Engineer: A glycine, bare of any side chain, sits in one helix of this site, with small hydrophobic residues nearby and many charged ones around them. The target is a RidA family protein from Coriobacteriales, and the binder is a nanobody.

The target sequence: MYSIFTPDAPQPSGTFSQGASAARYVFVSGQLPIDPASGVLRDASIGVQTVQVIRNVEAVLADVGLGIDSVCKVTLFLTDLNDLEAVDEVCSERFEKPYPARSVVGVSALPHGASIQMECVACR

The starting nanobody: QVQLVESGGGLAKPGGSLRLSCVATGTIYRIIIMGWYRQAPGKDRELVAEIFSSRHAHYADSVKGRFTISRDDAKNAVYLQMSDLKSEDTAVYYCNIFEGRRTARKKKFEEYWGQGTRVTVSS

Predicted complex (target, then binder):
């Protein structure tokens, strides 16, 4: 098992890695909509924050030579489930068929006051 | 180079109306998100409204029922019709867009911001 690190995604601030590679699977830690350059949460807009979490997932995957098309499972954490339609609008610009398996979970809060967190598993 | 040209700001009385416009110029592939943000003196920038290519729109609670966002993809334009204006609406309003770009090797998002247009609501 190998830990993944890239300066192009938010720095981890705890007992976790940005991702991990194990056999043919790559596990991407839940990405918050933090701009990796500034270290600051993006504007409180579901559209903007969804763009940023996708960028952060892509950056982690790129470090191991993968793209969003290698994602086989997505878990979305939303503080407001009514946001799912907007999230899908943004995701439709990046994800193509065949779509990954997916779970969507409503939560009371996310770190830093984020509206969305995205966790992914990719397969080589 | 994409540039955003904002217009329509100015002075209004409480209960009045204004219409903000933002036109994106330059070589544009596809605009996926268009939005209006505002920043009042001493406050953080906040979302006012955003609209997706499907025409689905999302509004801040403080403006629901009073403001309407719309987009014209033929002109690469986004509009904010502001009605029943209140002093709390006084701010600099910023246009924001996200362009979906497809290159031979990858897809990416590009983000652009306008310079801002001032709206003042006072009696």
């Amino acid at each position: 098992m190998y830990s993944i690190f890239t300066p192009d995604a938010p720095q981890p601030s705890g007992t976790f890695s940005q991702g991990a590679s194990a056999a043919r699977y790559v596990f991407v830690s839940g990405q918050l909509p933090i701009d990796p350059a500034s270290g600051v949460l993006r504007d409180a807009s579901i559209g903007v924050q969804t763009v940023q979490v996708i960028r952060n997932v892509e950056a982690v995957l790129a470090d191991v030579g993968l793209g969003i098309d290698s994602v086989c499972k997505v878990t979305l954490f939303l503080t407001d489930l009514n946001d799912l339609e907007a999230v899908d609008e943004v995701c439709s610009e990046r994800f193509e068929k065949p779509y990954p398996a997916r779970s969507v979970v409503g939560v009371s809060a996310l770190p830093h006051g984020a509206s969305i967190q995205m966790e992914c598993v990719a397969c080589r | 180079q994409v540039q955003l040209v904002e217009s329509g700001g100015g002075l209004a009385k409480p209960g009045g109306s204004l219409r903000l416009s933002c036109v994106a110029t330059g070589t544009i592939y596809r605009i996926i998100i268009m939005g209006w943000y505002r920043q009042a003196p001493g406050k953080d920038r906040e979302l006012v409204a955003e609209i997706f290519s499907s025409r689905h729109a999302h509004y801040a609670d403080s403006v629901k029922g009073r403001f309407t966002i719309s987009r014209d993809d033929a002109k690469n334009a986004v509009y904010l019709q502001m009605s029943d204006l209140k002093s709390e609406d006084t701010a600099v309003y910023y246009c924001n867009i996200f362009e979906g770009r497809r290159t031979a090797r990858k897809k990416k998002f590009e983000e652009y911001w306008g310079q801002g247009t001032r709206v003042t609501v006072s009696s």

How do they meet, with each chain numbered sequentially?

Analyst: The structures and binding effects here all come from computation, not measurement. That glycine is target G47, covered by binder I33 and F52. Binder F98 and F109 lie against target V51, while R30, K107 and E111 form salt bridges with target E93, E96 and R42, respectively.

Engineer: Take a mutant with I to D at position 32, I to K at 33, E to Y at 50 and S to E at 54.

Analyst: It ranks far worse, and no reliable pose emerges. Charges replace the isoleucines resting on target E93, G47 and V90, and the side chains that hydrogen-bond to target S45 and E89 change too. Putting acids beside glutamates could hurt, but no single substitution can be blamed.

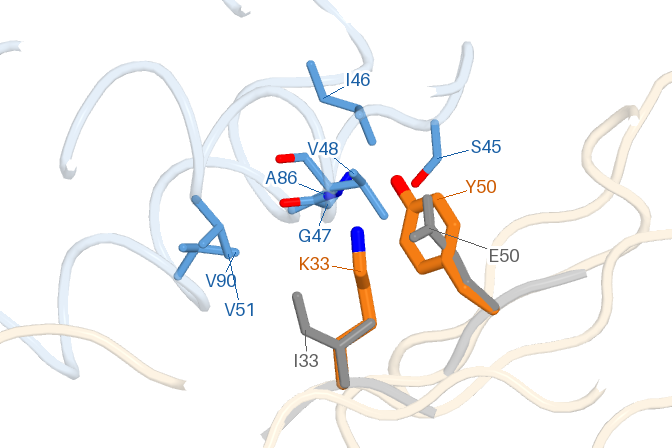
E to Y at 50 and I to K at 33, overlaid on the parent's pose near target S45, G47 and V90, with old side chains gray, new ones orange and target residues blue. Only one of the repeated predictions is pictured each time, with dashes for its possible hydrogen bonds; a bond that most other predictions lack is treated as absent in the text.

Engineer: What about H to D at position 56, in CDR2?

Analyst: That is predicted to be harmless, with no real gain, so the parent stays. The histidine rests on target E85, and aspartate puts a like charge there. New backbone hydrogen bonds from binder S53 and S54 to target E89 may offset the repulsion.

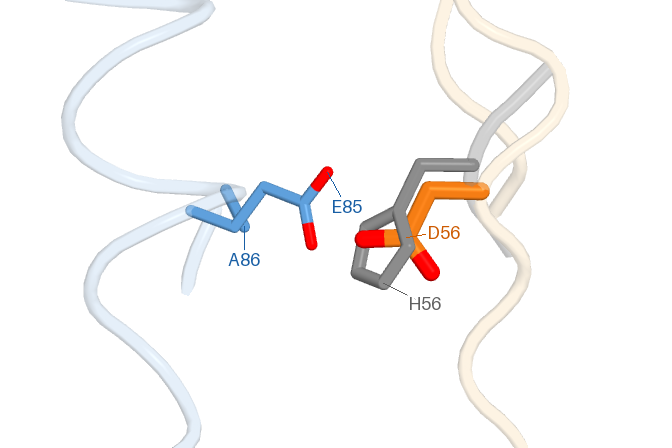
H to D at 56, beside target E85 and A86.

Engineer: And H to I at position 56, with S to A at 53?

Analyst: This mutant ranks better and becomes the parent. Isoleucine keeps the contact with target E85 without adding charge. The backbones of binder A53 and S54 bond to target E89, and binder R101 pairs with target E96. The two substitutions share the credit.

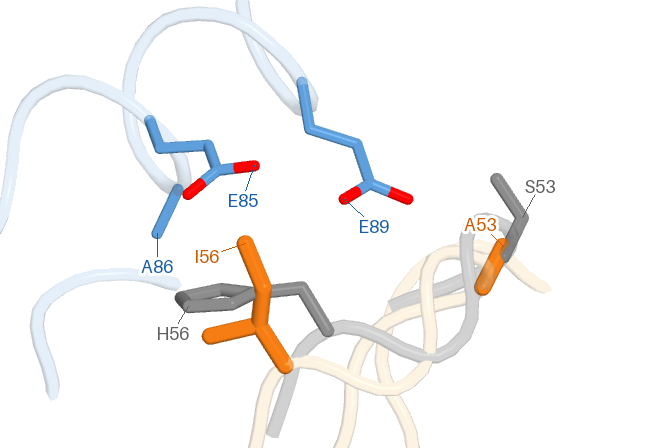
H to I at 56 and S to A at 53, with target E85, A86 and E89.

Engineer: How about S to R at position 54 and N to K at 96?

Analyst: Predicted affinity falls sharply. Arginine keeps the backbone bond to target E89 but loses serine's side-chain hydrogen bond. Binder K96 gains a salt bridge to target D43, while binder R45 and R101 lose theirs. Adding positive charge near acids evidently guarantees nothing.

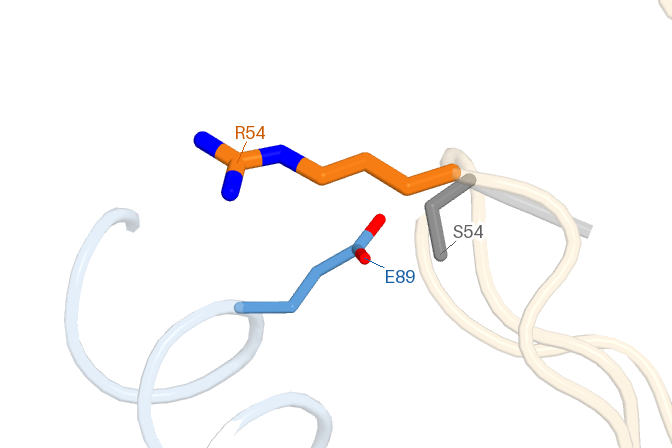
S to R at 54, next to target E89.

Engineer: Suppose we change F to W at position 52.

Analyst: It is predicted to be very harmful, leaving no dependable pose. The phenylalanine fits among target G47, A86, E89 and V90, and the larger indole probably lacks room there.

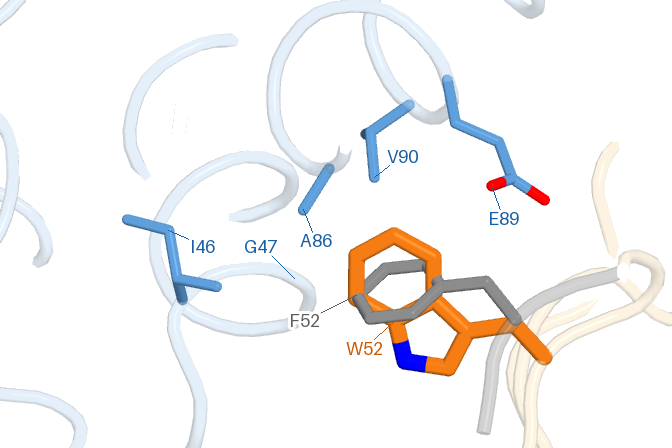
F to W at 52, among target G47, A86, E89 and V90.

Engineer: What does E to A at position 50 do?

Analyst: It is expected to reduce affinity greatly. Alanine cannot make glutamate's hydrogen bond to target S45 and hardly reaches it. Binder Y37 and R45 also lose hold of target D43, which suggests that the glutamate helps seat this edge of the interface.

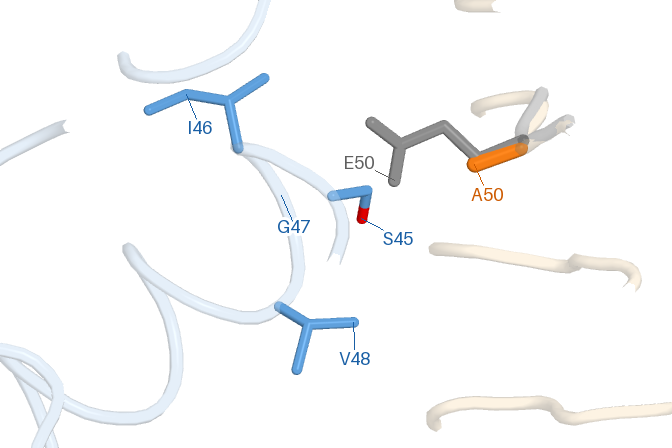
E to A at 50, facing target S45 through V48.

Engineer: In CDR3, what about F to L at position 109?

Analyst: Predicted affinity is essentially unchanged, and the parent stays. Leucine gives up contact with target V51, I54 and V90, but keeps E93, R94 and the backbone bond to R55. Binder K107 gains contacts with target S92 and E93, perhaps compensating.

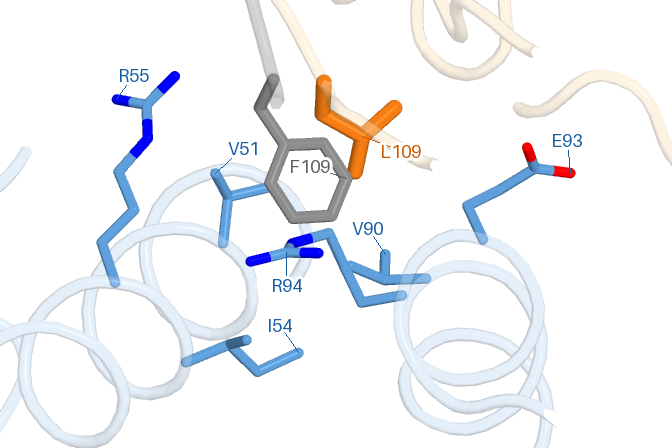
F to L at 109, with target V51, I54, R55, V90, E93 and R94.

Engineer: And F to S at position 109, with G to Y at 100?

Analyst: That ranks far worse, with no trustworthy pose. Serine removes the hydrophobic bulk at 109, while tyrosine adds a ring where glycine only grazes target E93. Either could be responsible.

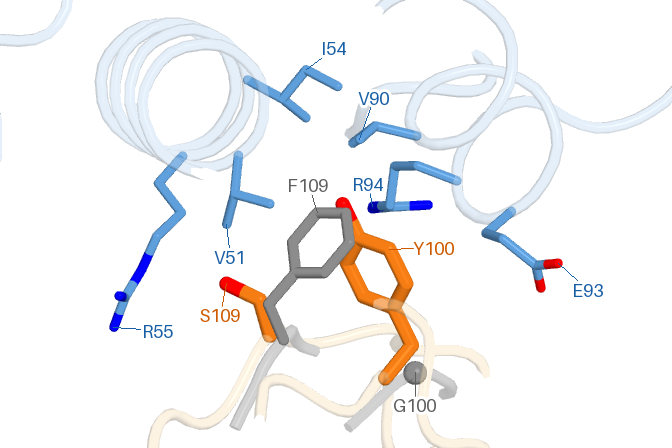
F to S at 109 and G to Y at 100, near target V51, V90, E93 and R94.

Engineer: What happens with F to L at position 52?

Analyst: It is predicted to be helpful and is carried forward. Leucine keeps target A86 and E89 but releases G47 and V90. Binder I33 now reaches target V48, binder L47 reaches A44, and E50 bonds to the backbone of target S45 instead of its side chain. Although the contacts with target D43 go, the smaller residue may let its neighbours settle closer.

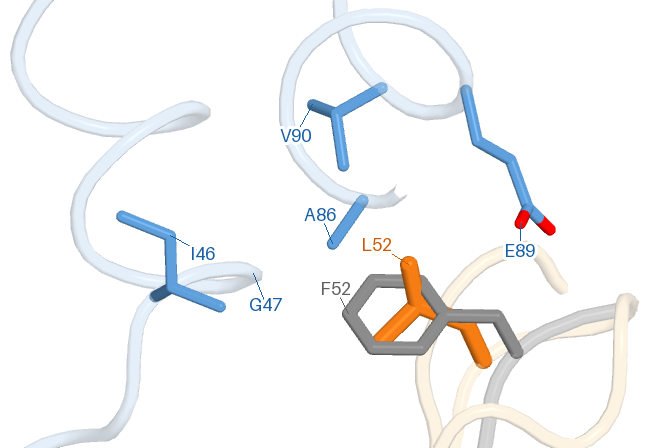
F to L at 52, among target G47, A86, E89 and V90.

Engineer: How does R to T at position 102 fare?

Analyst: It ranks about level, so the parent is unchanged. Arginine only brushes target E96 and threonine makes no lasting contact, so there seems little to lose.

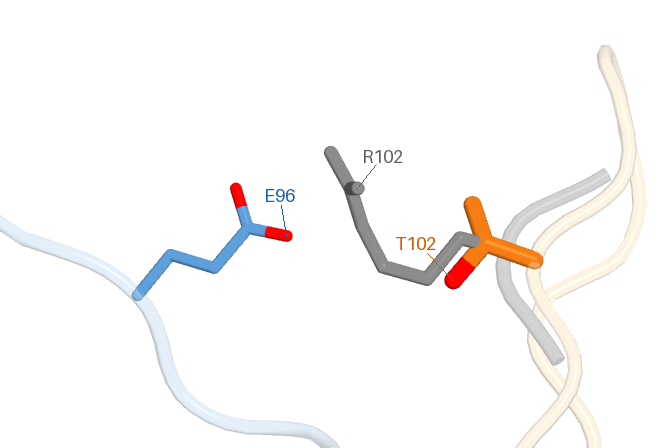
R to T at 102, near target E96.

Engineer: Consider R to T at position 30, I to D at 32, H to F at 58 and K to R at 106.

Analyst: Predicted affinity falls. Target E93 loses its salt bridge with binder R30 and gains an acidic neighbour in D32, a plausible cause. Binder F58 adds contact with target A86, but E50 loses its bonds to the backbone of target G47 and V48. Position 106 remains peripheral. The individual effects cannot be separated.

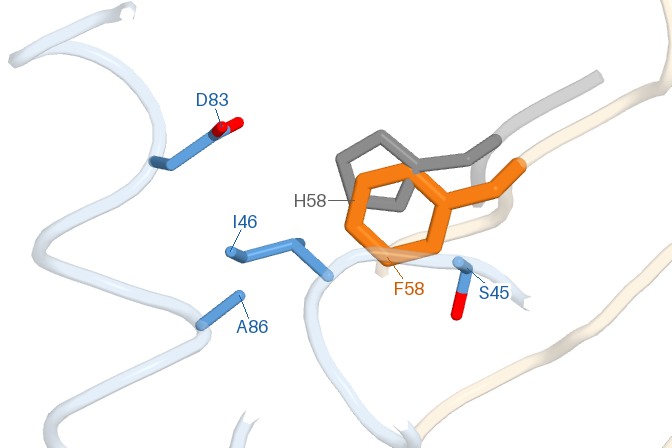
H to F at 58, with target S45, I46 and A86.

Engineer: What about L to Y at position 52?

Analyst: This is expected to reduce affinity substantially. Tyrosine adds a hydrogen bond to the backbone of target G47, yet binder I33 loses target V48 and binder L47 loses A44, undoing gains that come with leucine. Across the residues tried here, more bulk seems to fit less well.

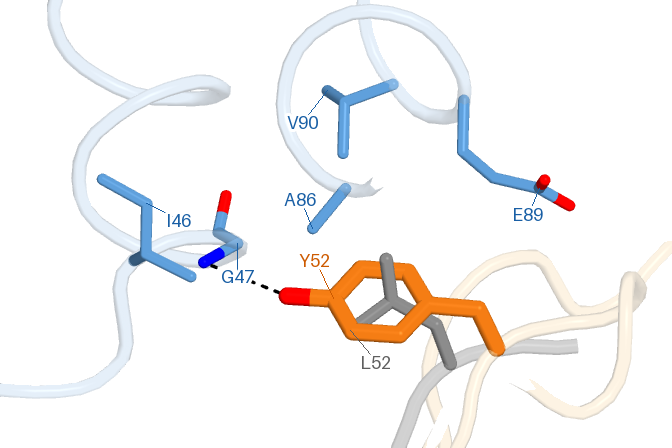
L to Y at 52, with target G47, A86 and E89.

Engineer: Now take A to R at position 53, G to L at 100, R to T at 102 and K to S at 108.

Analyst: The combination is expected to enhance affinity and becomes the parent. Binder L100 and R30 now pack against target E93, though F109 loses E93, V90 and its bond to R55. Binder R53 keeps the backbone bond to target E89, while T102 and S108 make no steady contact. Covering E93 may help, but only the substitution at 102 has appeared alone, and it is neutral.

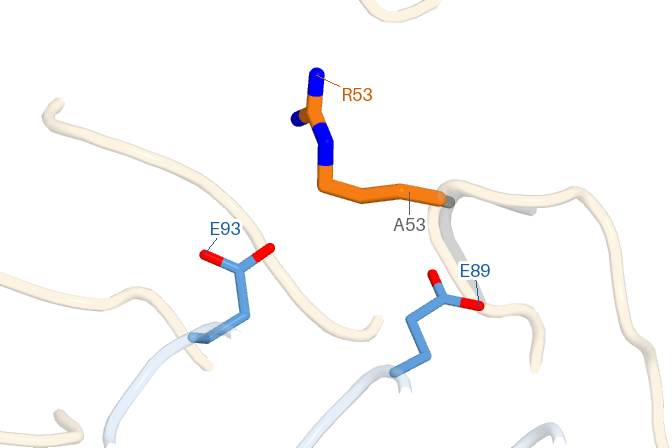
A to R at 53, near target E89 and E93.

Engineer: What of I to L at position 33, S to R at 54, F to Q at 98 and F to Y at 109?

Analyst: It ranks much worse. Binder L33 keeps the same partners, but polar Q98 scarcely meets target V48 and V51, and Y109 loses target I54. Binder R54 again lacks the side-chain bond to E89. Poorer hydrophobic cover may contribute, and a new salt bridge from binder R53 to target E93 does not rescue the mutant.

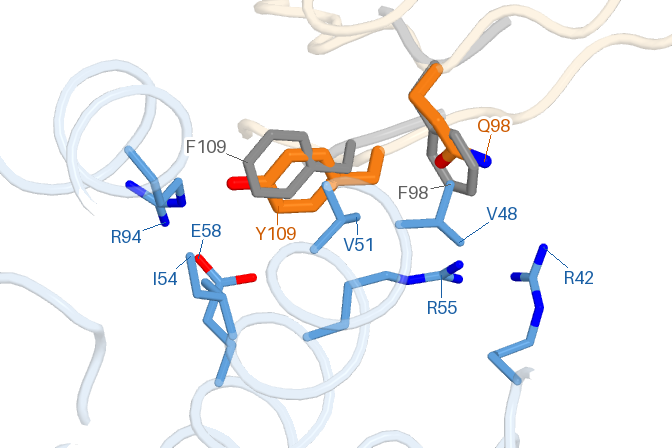
F to Y at 109 and F to Q at 98, with target V48, V51, I54 and R94.

Engineer: And E to P at position 50, R to K at 53, S to R at 54 and K to R at 107?

Analyst: Together they are predicted to be very harmful. Proline cannot make glutamate's bonds to the backbone of target G47 and V48, and binder R54 drops serine's bond to E89. Binder K53 keeps its backbone bond. Binder R107 retains the salt bridge to target E96 but brings like charge near R94. The loss at 50 echoes the alanine mutant, though it is not isolated here.

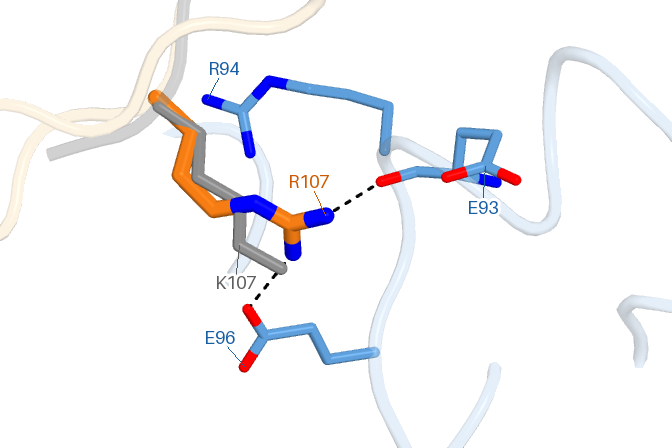
K to R at 107, with target E93, R94 and E96.

Engineer: Which design is best overall?

Analyst: The one carrying L52, R53, I56, L100, T102 and S108. It ranks far better than the start, with a confidently predicted interface.

Its sequence: QVQLVESGGGLAKPGGSLRLSCVATGTIYRIIIMGWYRQAPGKDRELVAEILRSRIAHYADSVKGRFTISRDDAKNAVYLQMSDLKSEDTAVYYCNIFELRTTARKKSFEEYWGQGTRVTVSS

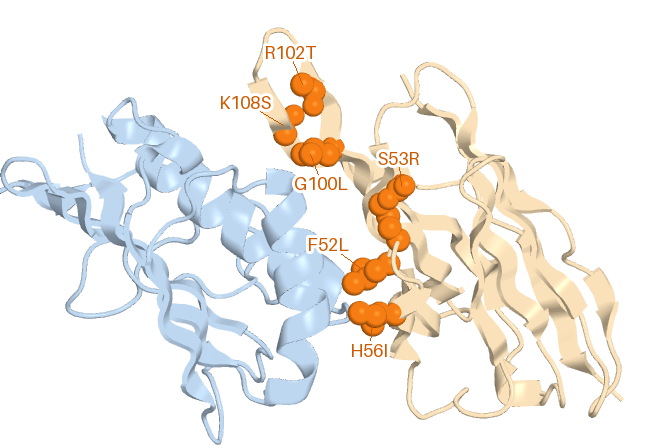
The whole final complex, with the target pale blue, the binder pale orange and side chains that differ from the start as orange spheres.

Engineer: So what does this target want from a binder?

Analyst: The predictions favor glutamate at binder position 50, bonding to the backbone at target G47 and V48, and leucine at 52 against target A86 and E89. They favor hydrophobic cover from binder I33, F98 and F109 over target G47, V48, V51 and I54, with leucine tolerated at 109 in an earlier parent.

On evidence from combined substitutions, they also favor serine at 54 bonding to target E89, isoleucine at 56 against E85, and R30, I32 and L100 around E93. Binder K107 and E111 supply outer salt bridges, while 102 appears free to vary.

They disfavor larger rings at 52 and losing the glutamate at 50. Less certainly, they argue against aspartate at 32, long charged residues at 54, and polar replacements at 33, 98 and 109.